Engineer: The site mixes greasy side chains with charged groups and exposed backbone, so a binder has to cover the first without stranding the others away from water. The target is a DUF2384 domain-containing protein from Actinomycetes, and the design is a 64-residue minibinder.

Target sequence: MSAIIATTGLKAYNDSIRRPVPEIVNDLRTVLGAKLVAYIAGVTETRTVREWAEASRRPAPTAEDRLRLTHRIVTLIGQSEGERVVPTWFQGMNPQLSDRSPARVLHEDDFDEAAPRVLAAANAFVGA

Starting binder: NSDEGLTPEEKKRKAKKIEWLFKQANAGQMKDVLEGYKPTKETIEYLMKRLGPEQVEKMKKYLQ

This is the structural model for those sequences.
Amino acid sequence: MSAIIATTGLKAYNDSIRRPVPEIVNDLRTVLGAKLVAYIAGVTETRTVREWAEASRRPAPTAEDRLRLTHRIVTLIGQSEGERVVPTWFQGMNPQLSDRSPARVLHEDDFDEAAPRVLAAANAFVGA
Amino acid sequence: NSDEGLTPEEKKRKAKKIEWLFKQANAGQMKDVLEGYKPTKETIEYLMKRLGPEQVEKMKKYLQ
Repeated sequence: MSAIIATTGLKAYNDSIRRPVPEIVNDLRTVLGAKLVAYIAGVTETRTVREWAEASRRPAPTAEDRLRLTHRIVTLIGQSEGERVVPTWFQGMNPQLSDRSPARVLHEDDFDEAAPRVLAAANAFVGA
Repeated sequence: NSDEGLTPEEKKRKAKKIEWLFKQANAGQMKDVLEGYKPTKETIEYLMKRLGPEQVEKMKKYLQ
């Protein structure tokens, strides 16, 4: 199907909560690279990311939450601005995040506090 | 991804997004941003006026 419909906000959200983790992780490492995915998820080794993508290992609940939110944001920004710019957005210092990058906020902060802030920053970037 | 067909306001918003990303980016990331957005010459000239000298030199290298 050559006209794969770009995921909108509702579809991006639904896909992020319903798709199997291995599929989510495989998409993420393709767009962001395994190192950035590992960092956001809170693990030190890219081998862990590969094992998640291959379904030979399951992420902890917190890592899974970070991965699913990240996939939602990748889809959101990728549809609006193209996938090539998404890694730069995740890694750049963001004034809405007190000059921390979105990836650093997801890595360092409690997920329940980080998620709404990072999602709001993503929506602001797309809507600007 | 091109500026083609955008209103002046849309072009300005796109240029500001590129500027914001460039202020955060290393040289490899600047290439990715330029290839993703494919800005017109007008947008490039705007960016050259707003970016620091190091960023301008890196951008010129990729644009040739």

Analyst: Every structure and binding outcome here is computed, and none is measured. The starting design has no reliably predicted placement on the target. Each round changes the incumbent, meaning the best binder so far.

Engineer: Can I order Gly36Trp, in the binder's second helix, without worrying about losing binding?

Analyst: No, binding is predicted to drop. Neither version settles convincingly on the target, so there are no contacts to explain why. The start remains the incumbent.

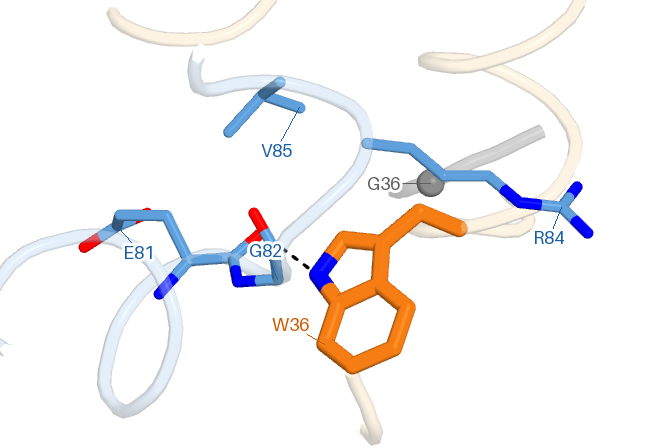
Gly36Trp, with the old residue in gray, the new in orange, and target Glu81, Gly82, Arg84 and Val85 in blue. Dashes in these pictures mark polar contacts in a single prediction; some don't hold up in repeat predictions, and the text doesn't count them.

Engineer: Is Trp20His, in the first helix, an improvement over the incumbent?

Analyst: Yes, a predicted improvement, and it carries forward. The binder now takes a definite position, with His20 against target Phe125. The smaller, more polar ring may fit where tryptophan's bulky indole cannot.

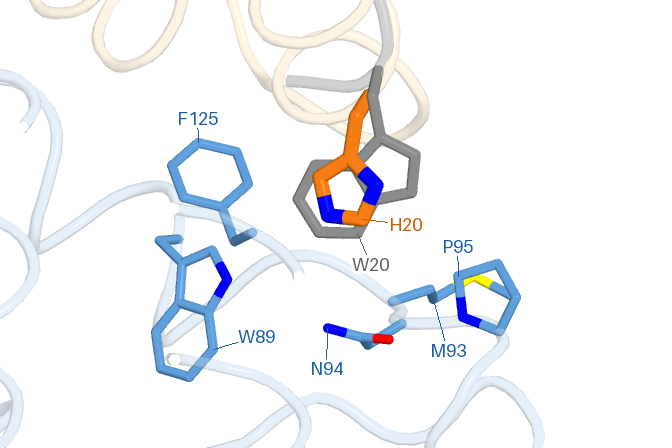
Trp20His beside target Trp89, Met93, Asn94, Pro95 and Phe125.

Engineer: How does Lys23Arg, further along that helix, alter the interaction?

Analyst: It leaves the modelled binding unaltered. Lysine grazes target Pro95 and arginine rests against it more fully, while binder Asn1 loses a hydrogen bond to the backbone of target Glu81. Lys23 stays.

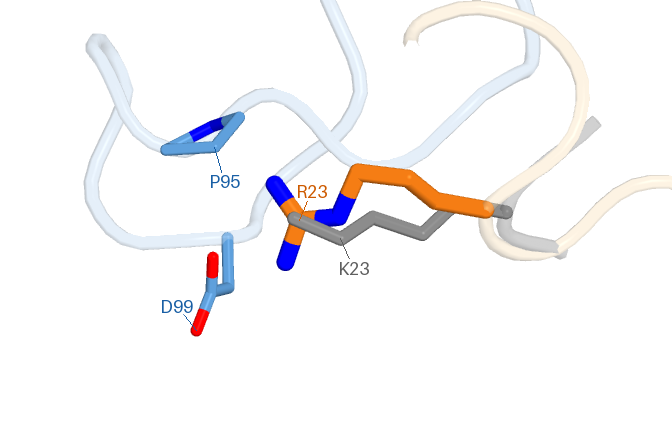
Lys23Arg with target Pro95 and Asp99.

Engineer: Does Glu35Asp, in the second helix, favor binding or disfavor it?

Analyst: Neither, by prediction. Both acids lie against target Arg84 and form a salt bridge with it, so the shorter one apparently reaches well enough. The binder's Asn1 bond goes here too. Glu35 is kept.

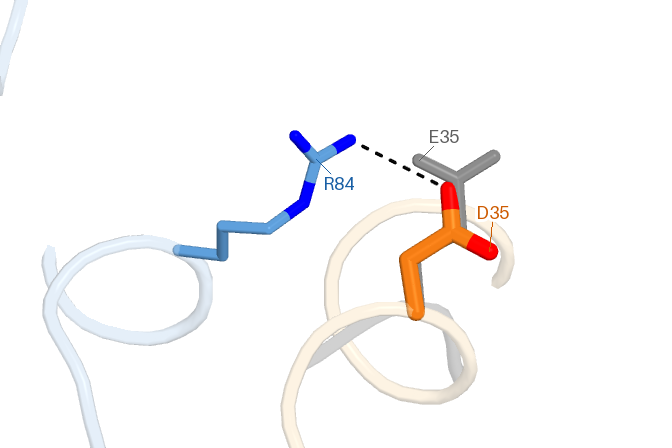
Glu35Asp next to target Arg84.

Engineer: How should Asp32Ala, a turn earlier, rank against the incumbent?

Analyst: Level with it in computed binding. Aspartate's salt bridge to target Arg84 gives way to faint contact with Arg84 and Thr88, and the binder's Asn1 bond is lost. That bridge seems dispensable, but with no gain, Asp32 stays.

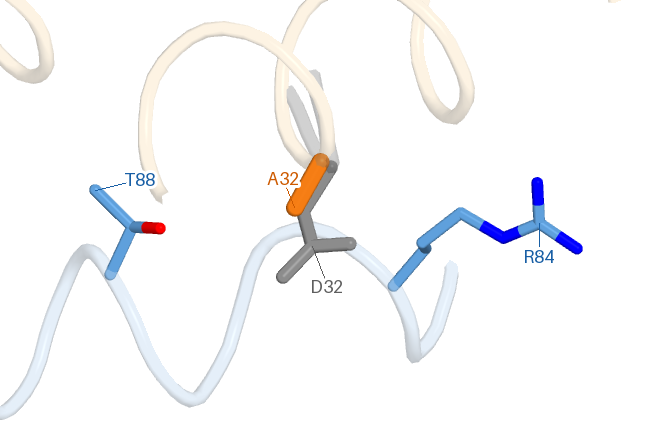
Asp32Ala with target Arg84 and Thr88.

Engineer: Can I order Lys17Arg, in the first helix, without losing binding?

Analyst: No, binding is expected to drop. Both residues form a salt bridge with target Glu81 and hydrogen bonds to the backbone of Phe125 and Val126, but arginine loses lysine's packing against target Ala128. Elsewhere, binder Val33 gains contact with target Val85, and the binder's Asn1 bond disappears, as it does in harmless rounds. The broad guanidinium group may suit this spot less than lysine's compact amine, so Lys17 remains.

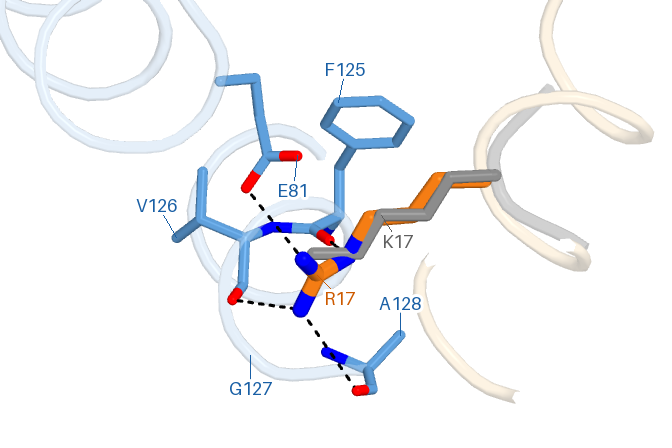
Lys17Arg among target Glu81, Phe125, Val126, Gly127 and Ala128.

Engineer: Is Gln24Leu, in the loop after the first helix, an improvement?

Analyst: No, it is a large predicted step backward. Glutamine lies against target Met93, whereas with leucine the binder has no dependable placement. A methionine neighbor might seem to invite a greasy residue, but the nearby backbone may need a polar partner. The change is dropped.

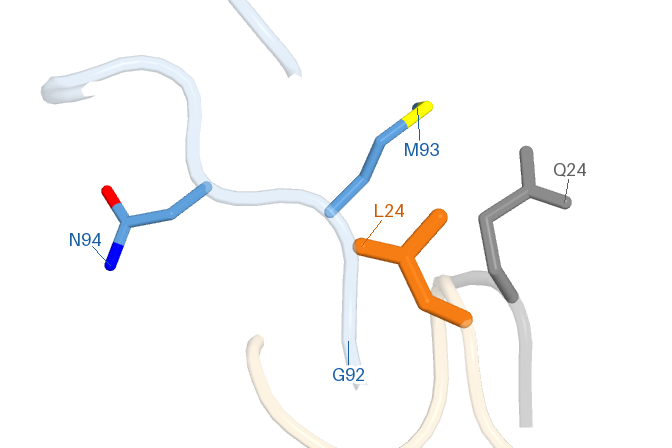
Gln24Leu near target Gly92, Met93 and Asn94.

Engineer: How does Gly36Asn alter the interaction?

Analyst: The modelled interaction is enhanced, making this the incumbent. Glycine only brushes target Arg84 and Val85, while asparagine packs against both and hydrogen-bonds to the backbone of Glu81. Binder Leu21 also gains contact with target Val85, although binder Asn1 and Tyr37 lose their respective bond and packing with Glu81. A modest side chain plausibly fills space that glycine leaves empty.

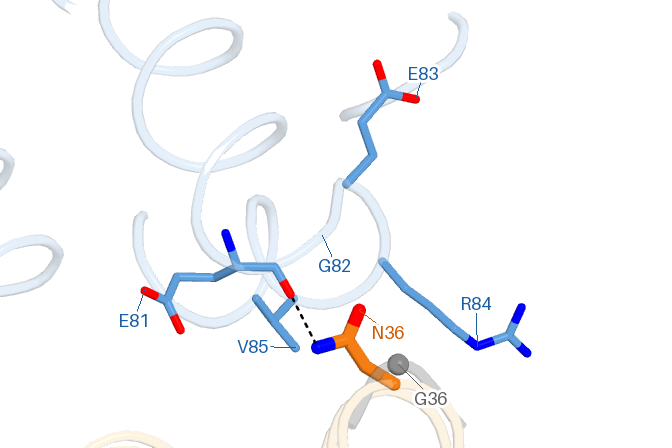
Gly36Asn alongside the target stretch from Glu81 to Val85.

Engineer: Does Gln24Ser favor binding or disfavor it?

Analyst: It strongly favors predicted binding and is carried forward. Serine keeps the contact with target Met93 and adds a hydrogen bond to its backbone. Its short reach probably places a hydroxyl where glutamine overshoots and leucine has no polar group to offer.

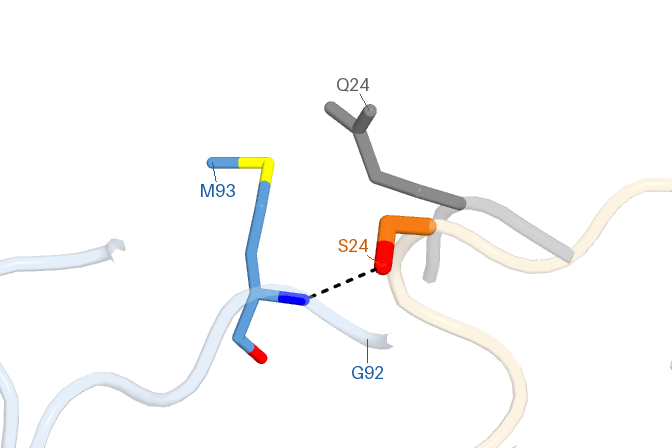
Gln24Ser with target Gly92 and Met93.

Engineer: Where does Glu4Ala, in the binder's opening loop, rank?

Analyst: Level with the incumbent in the predictions. Neither residue makes lasting contact with the target, which may be why the charge is immaterial. Glu4 stays.

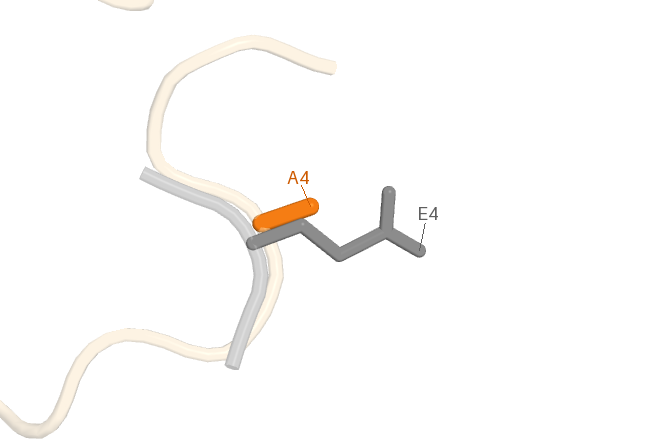
Glu4Ala, with no target residue close enough to draw.

Engineer: Can I order Lys17Thr without worrying about binding?

Analyst: No, predicted binding falls steeply. Lysine bridges to target Glu81, bonds to the Val126 backbone and lies against Phe125 and Ala128. With threonine the binder sits differently, and that residue touches target Tyr13 and hydrogen-bonds to Arg72. Losing both length and charge seems to remove an anchor. Lys17 is retained.

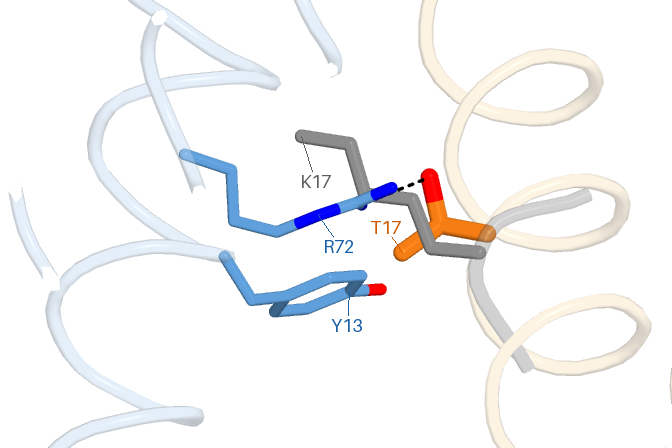
Lys17Thr near target Tyr13 and Arg72, with the old binder laid onto the new pose.

Engineer: Is Phe22Leu, in the first helix, an improvement?

Analyst: Yes, a computed improvement, and the new incumbent. Neither side chain touches the target consistently, so direct contacts do not explain it. Binder Arg13 gains a hydrogen bond to the backbone of target Ala128, perhaps a sign that the helix settles differently.

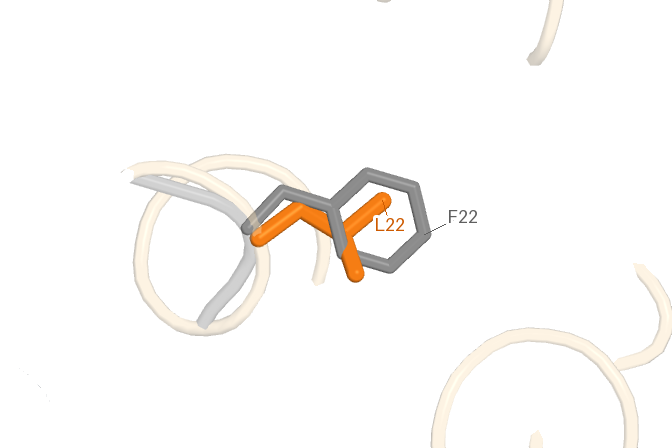
Phe22Leu, with no target residue within drawing distance.

Engineer: What does Lys31Glu, in the second helix, do to the interaction?

Analyst: It leaves the expected strength unaltered. Either residue only skims target Arg84, so reversing the charge creates no new pairing, and binder Glu35 loses its bridge to that arginine. Lys31 stays.

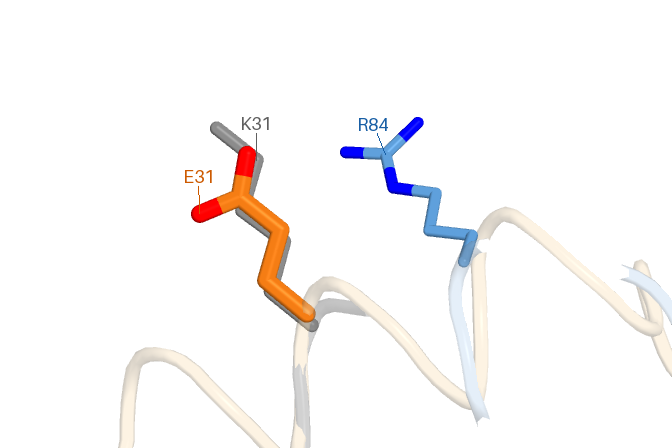
Lys31Glu beside target Arg84.

Engineer: Does Asp32Glu favor binding or disfavor it?

Analyst: Neither, the predictions suggest. The longer acid keeps the salt bridge with target Arg84 but loses the packing, and binder Arg13 loses its backbone bond to the target. The incumbent stands.

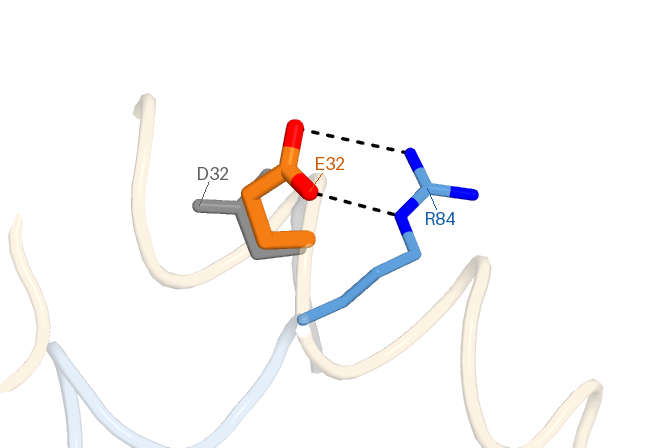
Asp32Glu with target Arg84.

Engineer: And how should Asp32Ser rank?

Analyst: Level in modelled binding, so Asp32 remains. Serine gives up the bridge and only brushes target Arg84 and Val85. With alanine, glutamate and serine all tolerated, this position appears not to need a charge.

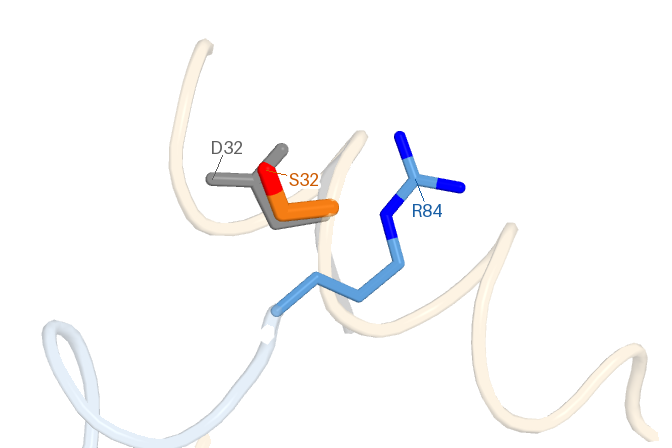
Asp32Ser near target Arg84.

Engineer: Can I order Asn36Ser without losing binding?

Analyst: Yes, binding is predicted to hold steady. Asparagine's bond to the target Glu81 backbone and its contact with Val85 give way to serine packing against Arg84, and the binder's Arg13 bond is lost. Asparagine's advantage over glycine may therefore come from having a small polar side chain, more than from one particular bond. Asn36 is kept.

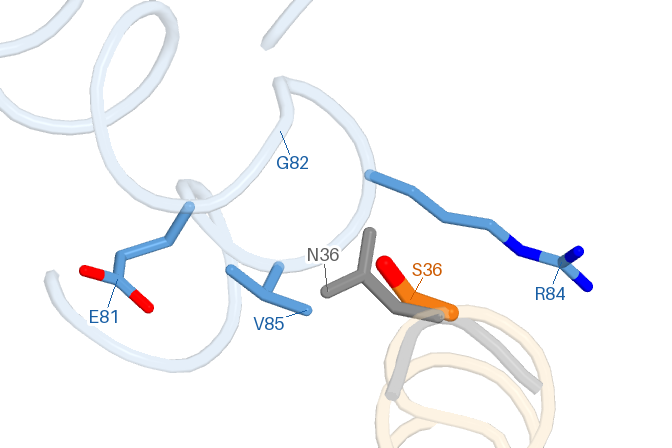
Asn36Ser with target Glu81, Gly82, Arg84 and Val85.

Engineer: Is Arg13Met, in the first helix, an improvement?

Analyst: No, it is predicted to be on par, and Arg13 stays. Methionine still rests against target Ala128 but lacks the backbone hydrogen bond. That makes the bond an unlikely explanation for the gain from Phe22Leu.

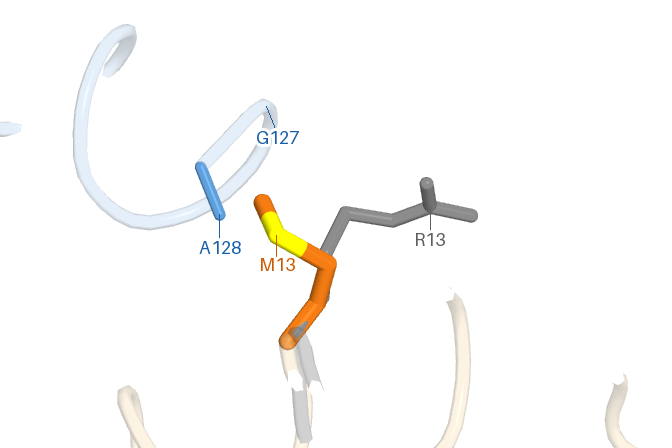
Arg13Met beside target Gly127 and Ala128.

Engineer: How does Glu35Leu alter the interaction?

Analyst: Its computed strength is unaltered. Leucine keeps the packing against target Arg84, while the salt bridges from binder positions 35 and 32 both vanish. Such pairs may earn little because water competes for the charges. Glu35 remains.

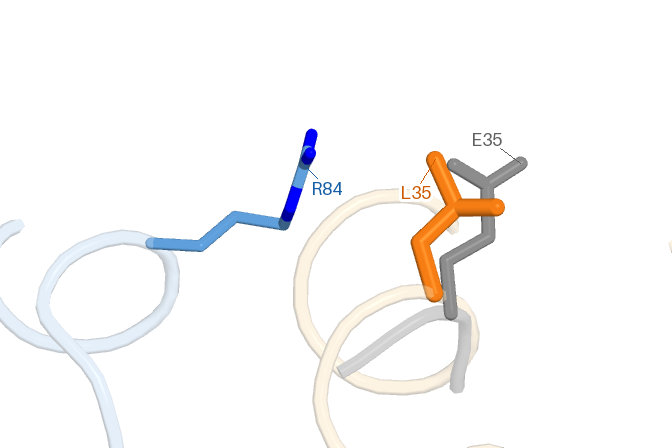
Glu35Leu next to target Arg84.

Engineer: Does Leu21Ala, in the first helix, favor binding or disfavor it?

Analyst: It heavily disfavors predicted binding. Leucine nestles against target Val85, Thr88, Trp89 and Phe125, whereas alanine scarcely reaches the first two. Binder Asn36 gains contact with target Gly82 and a bond to the Arg84 backbone, while the binder's Arg13 bond goes. The likely cost is a gap over the hydrophobic patch, and Leu21 stays.

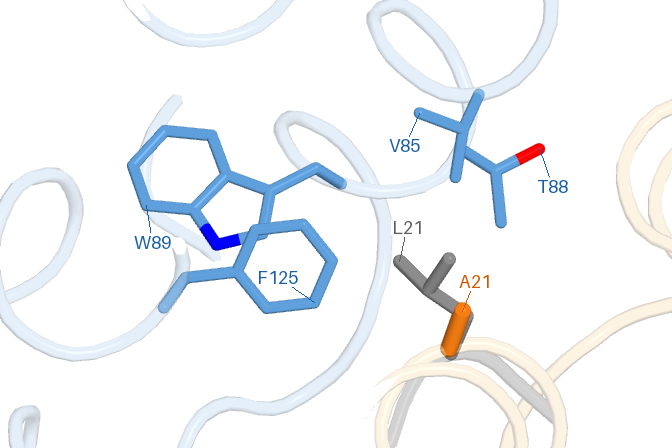
Leu21Ala among target Val85, Thr88, Trp89 and Phe125.

Engineer: Which design comes out best overall?

Analyst: The one carrying Trp20His + Phe22Leu + Gln24Ser + Gly36Asn. It ranks far above the start in predicted binding, and its interface is modelled with confidence.

Final binder: NSDEGLTPEEKKRKAKKIEHLLKSANAGQMKDVLENYKPTKETIEYLMKRLGPEQVEKMKKYLQ

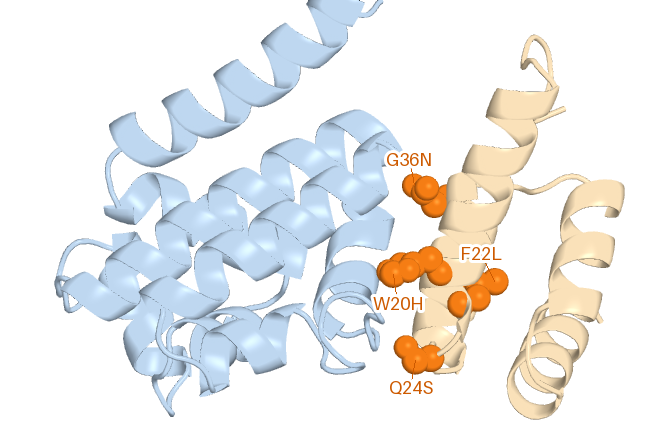
The whole final complex, with the target pale blue, the binder pale orange, and side chains that differ from the start as orange spheres.

Engineer: So what does this target want from a binder?

Analyst: The predictions favor a substantial hydrophobic side chain at binder position 21, where leucine covers the target patch around Val85, Trp89 and Phe125. They favor lysine at 17, linking target Glu81 to the backbone near the target's end, and serine at 24, bonding to the target Met93 backbone. Histidine is preferred to tryptophan at 20, and a small polar residue, asparagine or serine, suits 36. Leucine beats phenylalanine at 22, apparently indirectly.

In the final model, binder Gln29 also hydrogen-bonds to target Gln91, binder Val33 lies against target Val85 and Thr88, and binder Tyr37 bonds to target Glu81, though no round tests those positions. Binder positions 4, 13, 23, 31, 32 and 35 tolerate the changes tried, and salt bridges to target Arg84 appear optional.

The predictions argue against trimming Leu21 to alanine, putting leucine at 24, or replacing Lys17, even with arginine. They also disfavor tryptophan at 36, though that comparison involves only binders with no reliable placement.